Designing a minibinder against an IrrE N-terminal-like domain-containing protein

The target is an IrrE N-terminal-like domain-containing protein from Nitrospirota.

Target sequence, possibly one domain of the protein: MGTMLKERKTMLRIPSRVVLPFGYRISVRQLSDAEMDRRDPNADGIWDDENKIIYIRRRLPVTRRRYILAHELGHAWLDWQHRYLDDGKAST

Starting binder: DLDVMEISAKDAAAIRNAVLSILKKGGRNGPKGQKKAFKVMVDMMSDNLDKFEVEQEKLEAELAALQ

This is the structural model for those sequences.
């Protein structure tokens, strides 16, 4: 817990949903340690591509949770790109 | 709460174009170029998160001023 947290109390939000173009919706769930450990005890973040859910371990500093969210959104982006941009031939 | 983050079509295109620019710049075929492109994608997602946070601060201030 550093002095930097006192300087920026107003920016600390993790969205519960992220929306990409073409109606692609991603749910963001912050889980207890027990809930995360049931899925993967060694993970702080998980991308569930079948259900379009990002899970983030709640008991982490908010700056860490933001980093995890950005990382998992990278994986979600690849799925979105594959479905809607990659090889537009699939839609034709 | 106003906790839905939207990435606009313009922001999505910017991410795609930045990734394509990386893949074109020097034959970054295969895993090394893909890792760099993924990192840029993640960095741009973080930039979008910053925008979301700023917009949420503005909306909260507006709502507080109405109350």
């Amino acid at each position: 817990m550093g002095t930097m947290l006192k300087e920026r109390k107003t920016m600390l939000r993790i969205p519960s949903r992220v929306v990409l173009p073409f109606g692609y919706r991603i749910s963001v769930r912050q889980l207890s340690d027990a809930e995360m450990d049931r899925r993967d005890p060694n993970a702080d973040g998980i991308w569930d591509d079948e259900n379009k859910i990002i899970y983030i371990r709640r008991r982490l500093p908010v700056t860490r949770r933001r980093y995890i969210l950005a990382h998992e959104l990278g994986h979600a982006w690849l799925d979105w790109q594959h479905r809607y941009l990659d090889d537009g031939k699939a839609s034709t | 709460d106003l906790d839905v983050m939207e990435i606009s079509a313009k922001d999505a295109a910017a991410i795609r174009n930045a990734v394509l620019s990386i893949l074109k710049k020097g034959g970054r075929n295969g895993p090394k170029g893909q890792k760099k492109a993924f990192k840029v994608m993640v960095d741009m997602m973080s930039d979008n998160l910053d925008k979301f946070e700023v917009e949420q601060e503005k909306l909260e201030a507006e709502l507080a001023a109405l109350q």

All structures and outcomes here are computed predictions, and none has been tested by experiment.

1. The starting binder serves as the reference, and the first mutant carries A12→W and M41→D. Binder A12, in helix 1, rests against target P21, W77 and W80, while M41, in helix 2, covers target G74, W77 and L78. Is binding increased, decreased or unchanged? Result: predicted binding is greatly decreased. The mutant cannot be placed reliably on the target. A buried charge at 41, crowding at 12, or both may be responsible.

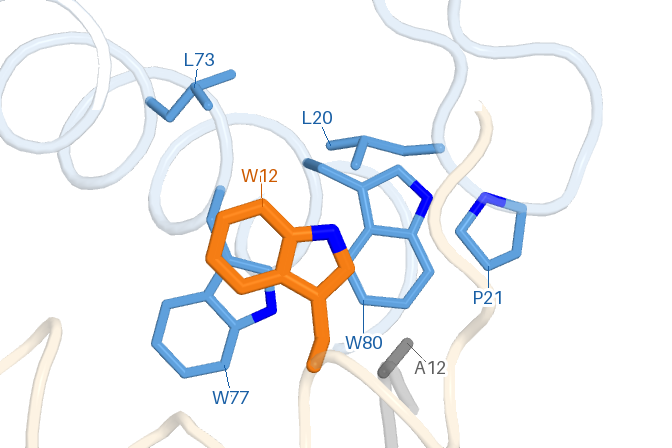
A12→W beside target P21, W77 and W80, with the old side chain gray, the new one orange and target residues blue. These views use one predicted model apiece and draw its polar contacts as dashes; a bond that most other predictions lack is treated as absent in the text.

2. E57→K and E60→N remove acids from helix 2, where E57 touches target M11 and E60 forms a salt bridge with target R13. Should they go into affinity maturation? Result: optional, as predicted binding seems unaffected. Neither new residue keeps a lasting contact, suggesting that the old interactions contribute little in this design. The reference stays.

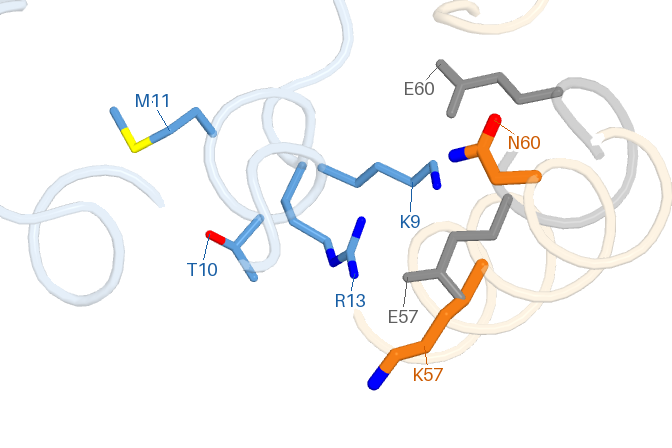
E57→K and E60→N near target M11 and R13.

3. D3→G changes a loop residue whose backbone bonds to target S16, and E53→D shortens a helix 2 acid that touches target M11 and pairs with R66. Does this mutant gain or lose affinity? Result: it gains a great deal of predicted affinity and becomes the reference. G3 adds backbone bonding to target R17. D53 keeps the salt bridge, lies against target T10 and L12, and hydrogen-bonds with R13, which binder F52 now also touches. The shorter acid may secure the target's loop while glycine eases backbone pairing, but their effects cannot be separated.

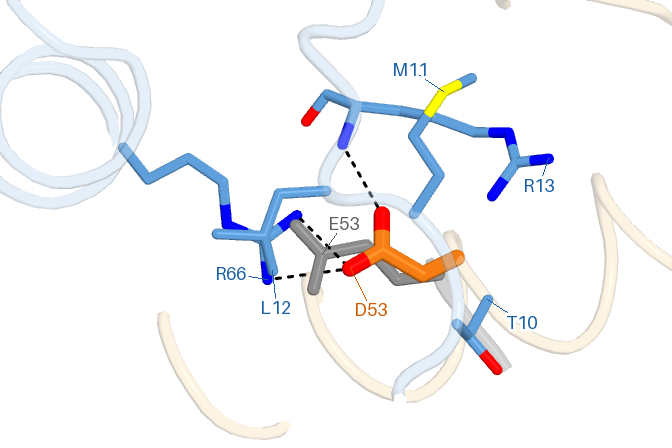
E53→D among target T10, M11, L12, R13 and R66.

4. Q34→R and V54→K add positive charge to helix 2. Q34 has no regular partner on the target, and V54 only grazes target T10. Will the target be bound less tightly? Result: no, about equally tightly in the prediction. R34 stays free and K54 still just brushes T10, so both probably face mostly solvent. Neither is kept.

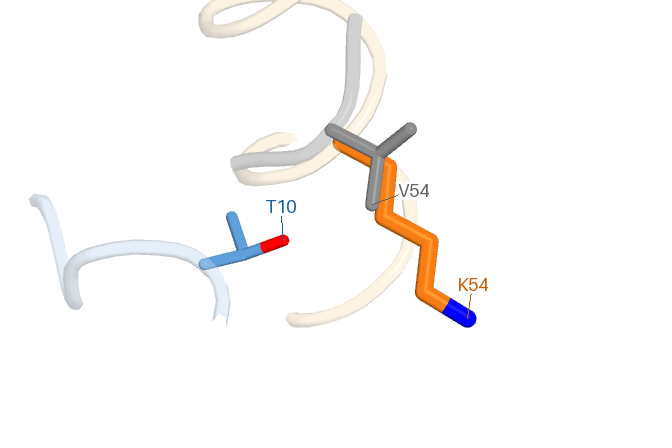
V54→K beside target T10.

5. A12→N puts an amide where alanine meets target P21 and W77, and M41→L alters the side chain covering target G74, W77 and L78. Where does this mutant land relative to the reference? Result: above it in the prediction, and both substitutions are carried forward. N12 hydrogen-bonds to target W77 and lies against P21 and W80. L41 keeps methionine's partners, and binder R16 now reaches W77. The gain could come from the added polar bond, a less flexible hydrophobic residue at 41, or both.

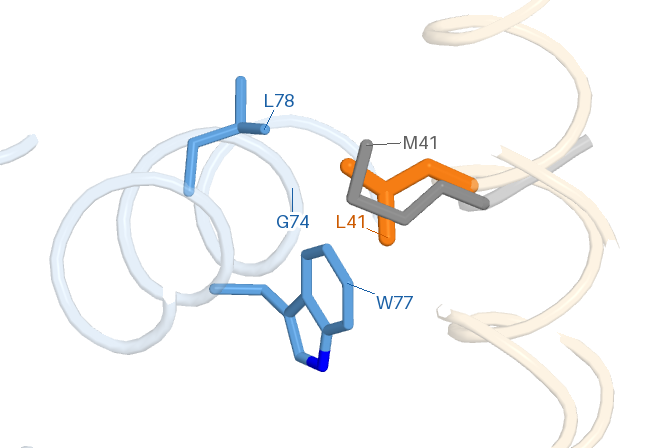
M41→L against target G74, W77 and L78.

6. G3→H adds a ring where the binder's backbone pairs with target S16 and R17, and Q56→D replaces a helix 2 amide lying against target R13. Does the modelled complex tighten or loosen? Result: it loosens greatly, and the reference stays. H3 contacts target R13 and P15, and D56 forms a salt bridge with R13. However, binder L49 and F52 both lose P15, and F52 also loses R13. The new interactions may displace more valuable packing.

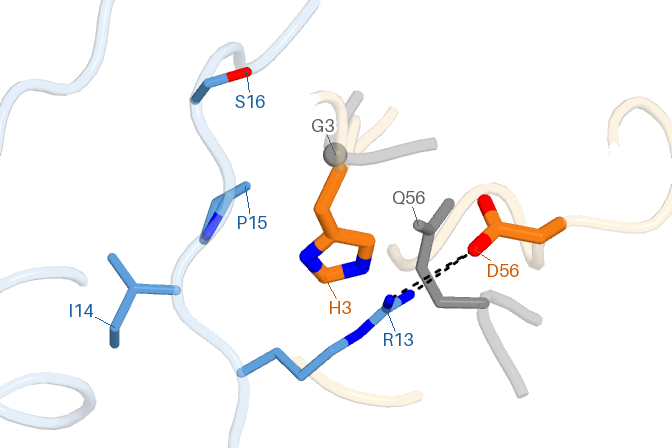
G3→H and Q56→D around target R13, P15 and S16.

7. I7→Y enlarges a strand residue that sits on target V18 and L20 and pairs with the backbone of V19. R16→Y replaces a helix 1 contact with target W77. Is binding increased, decreased or unchanged? Result: predicted binding is decreased, and neither is kept. Y7 retains the old partners, and Y16 touches target W77 and L85. The contacts do not explain the decline.

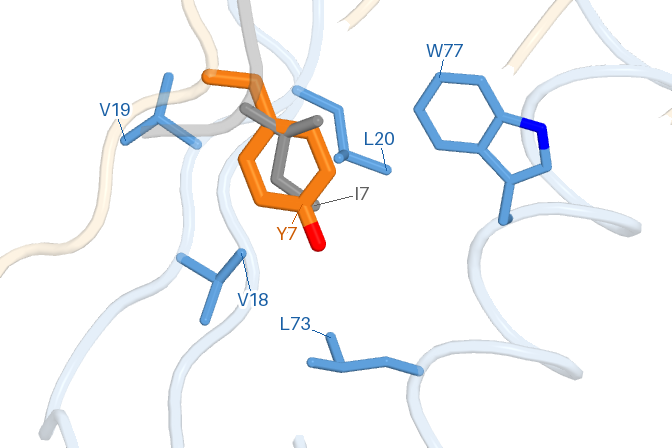
I7→Y near target V18, V19, L20, L73 and W77.

8. F52→P and D53→S change neighbours in helix 2. F52 lies against target R13 and P15, while D53 engages target L12, R13 and R66. Should this pair go into affinity maturation? Result: no, it is predicted to undermine binding severely. Neither new residue holds on to the target, and binder Q56, E57 and E60 lose interactions too. Proline probably distorts the helix as well as removing the ring, and serine cannot form the salt bridge.

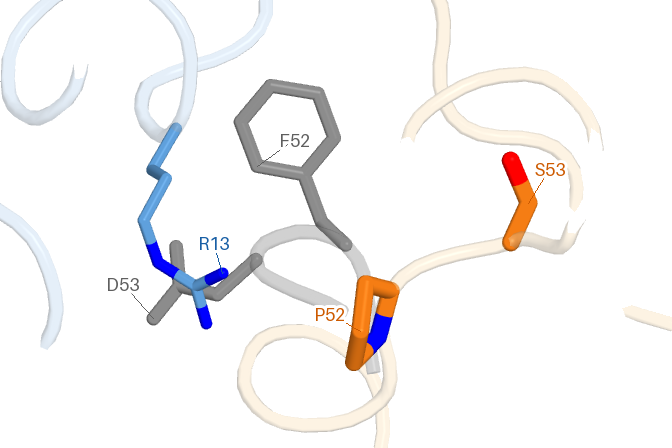
F52→P and D53→S near target R13, with the old binder laid onto the new pose.

9. F52→V removes the ring from target R13 and P15. E57→H replaces an acid that, in the present reference, pairs with target R8 and hydrogen-bonds to T10. Is affinity gained or lost? Result: much of the predicted affinity is lost, and the reference stands. H57 touches target M11, but V52 has no stable contact and binder L49 loses P15. Valine may be too short to reach the target's loop, though the lost salt bridge could contribute.

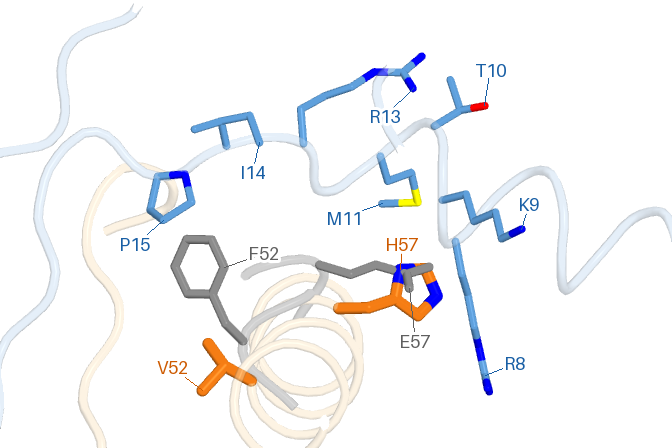
F52→V and E57→H along target R8, T10, M11, R13 and P15.

10. G3→F places a large ring on the residue paired with target S16 and R17, and I15→L reshapes a helix 1 contact with target W77. Will the target be held less tightly? Result: no, the modelled hold is about the same, and the reference stays. F3 preserves the backbone bonds and L15 still meets W77. Glycine therefore seems dispensable at position 3, at least alongside L15.

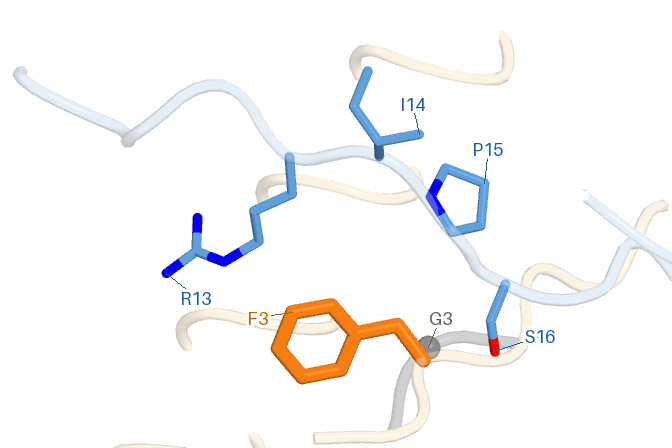
G3→F beside target R13, P15 and S16.

11. F52→I puts a branched side chain in place of the ring on target R13 and P15, and E57→N neutralizes the partner of target R8 and T10. Where does this mutant land against the reference? Result: far below it in the prediction, so it is set aside. N57 hydrogen-bonds to target R13, but I52 finds no lasting partner, and binder M5 and I7 lose target V18. Hydrophobicity at 52 may be insufficient without the ring's reach and flat face.

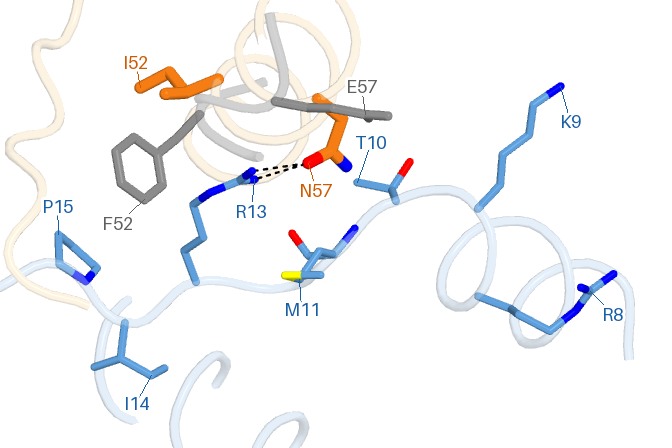
F52→I and E57→N near target R8, T10, R13 and P15.

12. N12→S shortens the residue that bonds to target W77 and touches P21 and W80. E57→P replaces the acid engaging target R8 and T10. Does the computed complex tighten or loosen? Result: it loosens considerably, and neither is kept. S12 touches P21 and W77 without the hydrogen bond, while P57 lies against target R13. Binder D53's backbone no longer bonds to R13. Proline may disturb helix 2, and the lost bond at 12 may add to the cost.

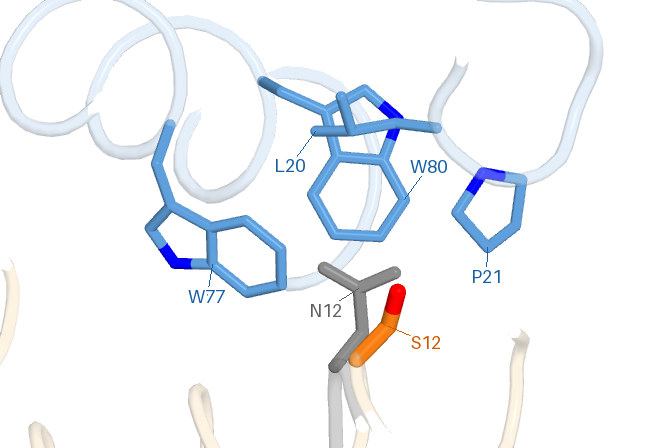
N12→S among target P21, W77 and W80.

13. I7→K introduces a charge at the strand's contact with target V18 and L20. F38→V shrinks a helix 2 residue spanning target H71, G74, H75 and L78. Is binding increased, decreased or unchanged? Result: predicted binding is sharply decreased, and the reference stays. No dependable bound arrangement emerges. Lysine plausibly suits the nonpolar patch poorly, and valine may leave the surface over G74 uncovered.

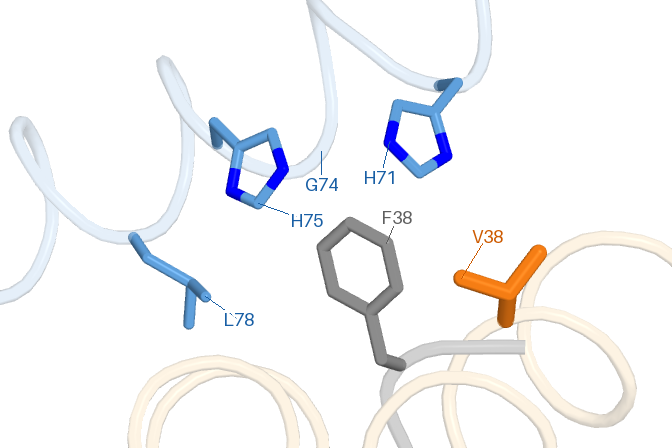
F38→V near target H71, G74, H75 and L78, with the mutant laid onto the earlier design's pose.

14. A9→L enlarges a helix 1 residue that only skims target P21, and R28→I changes a loop residue with no persistent target contact. Do they belong in affinity maturation? Result: they are optional, since predicted binding hardly moves, and neither is carried forward. L9 now lies against target P21 and F22, while I28 stays free. Extra packing at this edge appears to offer little.

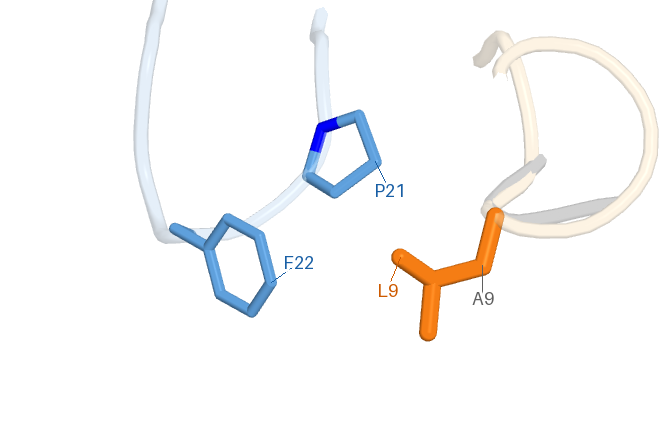
A9→L beside target P21 and F22.

15. G3→E adds an acid to the backbone paired with target S16 and R17, and I15→N makes a contact with target W77 polar. Does the mutant gain or lose affinity? Result: it loses heavily in predicted affinity and is dropped. Both positions keep their partners, so contacts alone do not explain it. Asparagine may cover the tryptophan less favorably than isoleucine or leucine, and an acid at 3 may also be unwelcome.

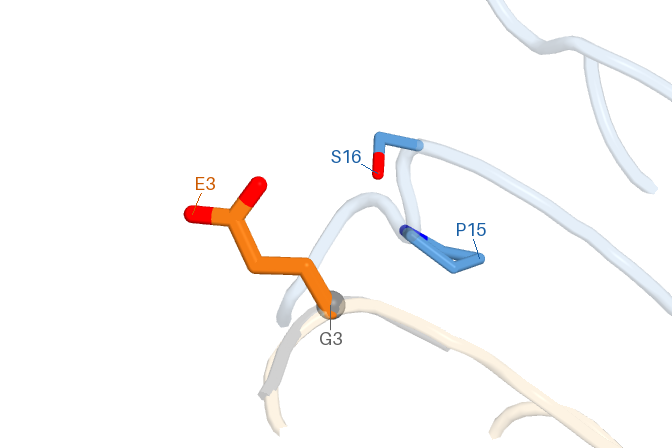
G3→E beside target P15 and S16.

16. I7→F adds a ring at the contact with target V18 and L20, while F52→I removes one from target R13 and P15. Will the target be bound less tightly? Result: yes, far less tightly in the prediction, and the reference holds. F7 reaches target W77 but loses backbone pairing with target V19. I52 disengages, and binder N12 loses its bond to W77. The missing ring at 52 is a likely cause, and F7 may also crowd the strand.

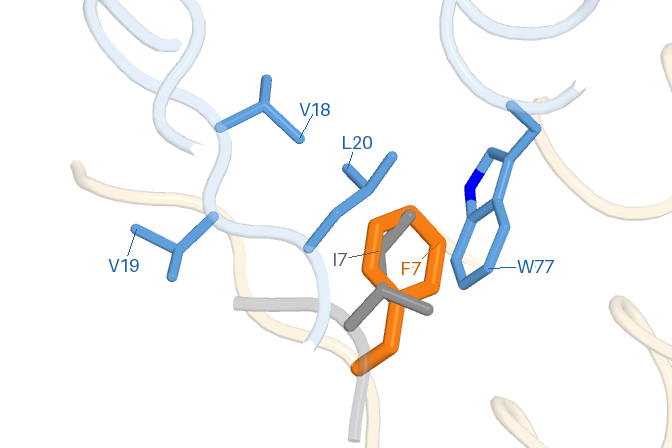
I7→F among target V18, V19, L20 and W77.

17. D1→Q and G30→S change binder loop residues, neither in sustained contact with the target. Where does this mutant land relative to the reference? Result: above it in the prediction, making it the new reference. Q1 and S30 do not engage the target either, so contacts offer no explanation. An effect on the binder's own charge or loop shape is possible.

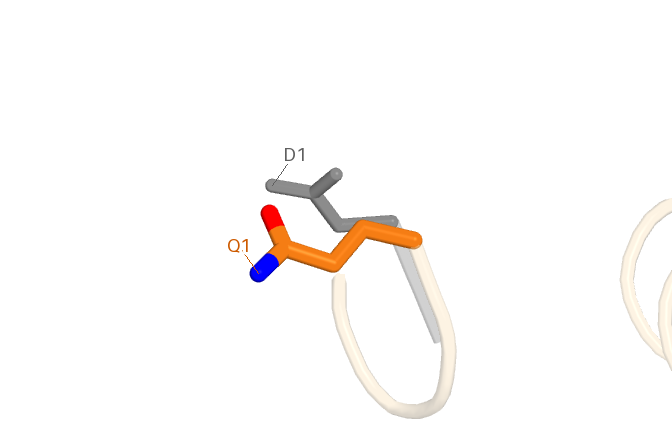
D1→Q, with no target residue close enough to be drawn.

18. Q56→E and E57→Q swap an amide and an acid in helix 2. Q56 lies against target R13, while E57 bonds with target R8 and T10. Does the modelled complex tighten or loosen? Result: neither, it is essentially unchanged, and the reference stays. E56 still touches R13, and Q57 touches T10 without the former polar bonds. Those bonds seem dispensable, unless the relocated charge compensates.

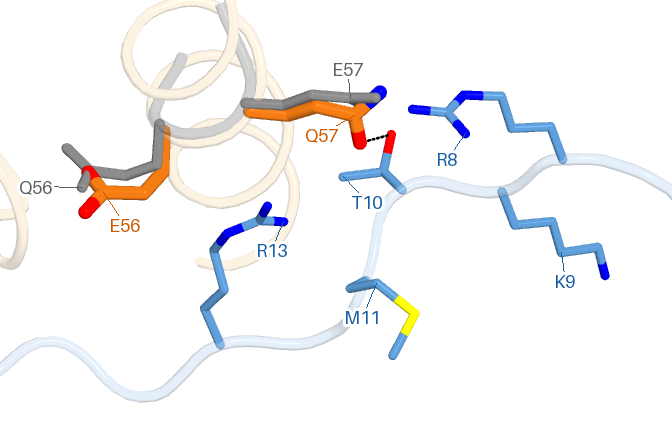
Q56→E and E57→Q near target R8, T10 and R13.

The best design overall is mutant 17, predicted to be far better than the start. It carries D1→Q, D3→G, A12→N, G30→S, M41→L and E53→D.

Final binder: QLGVMEISAKDNAAIRNAVLSILKKGGRNSPKGQKKAFKVLVDMMSDNLDKFDVEQEKLEAELAALQ

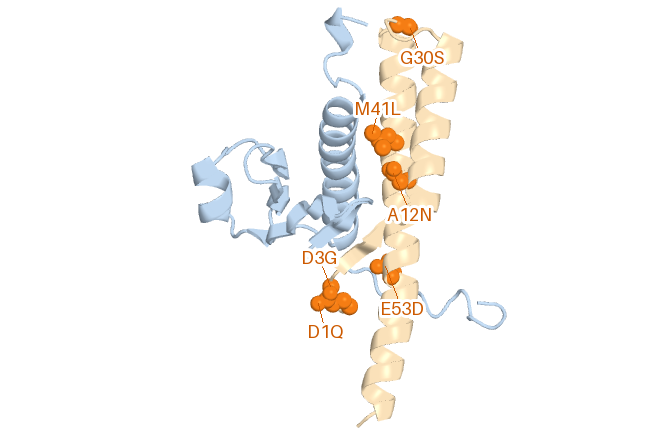
The final complex, with the target pale blue, the binder pale orange and side chains that differ from the start as orange spheres.

The predictions favor a binder that covers the target's helical face from A70 to L78 with hydrophobic side chains, here I15, F38, L41, V42 and M45, with N12 offering a hydrogen bond to target W77. Alongside these, binder M5 and I7 pair with the target's strand and cover its nonpolar residues. At the target's loop, the favored arrangement is an aromatic F52 against R13 and P15, supported by binder L49, and a short acid at 53 linking target R13 and R66. Binder D50 also pairs with R66, while the salt bridges from 57 and 60 appear less important.

Because substitutions come in pairs, individual blame remains an inference. Still, the predictions argue against losing the rings at binder positions 38 and 52, placing charged or polar residues at 7, 15 or 41, putting an aromatic at 7 or an acid at 3, and introducing proline into helix 2.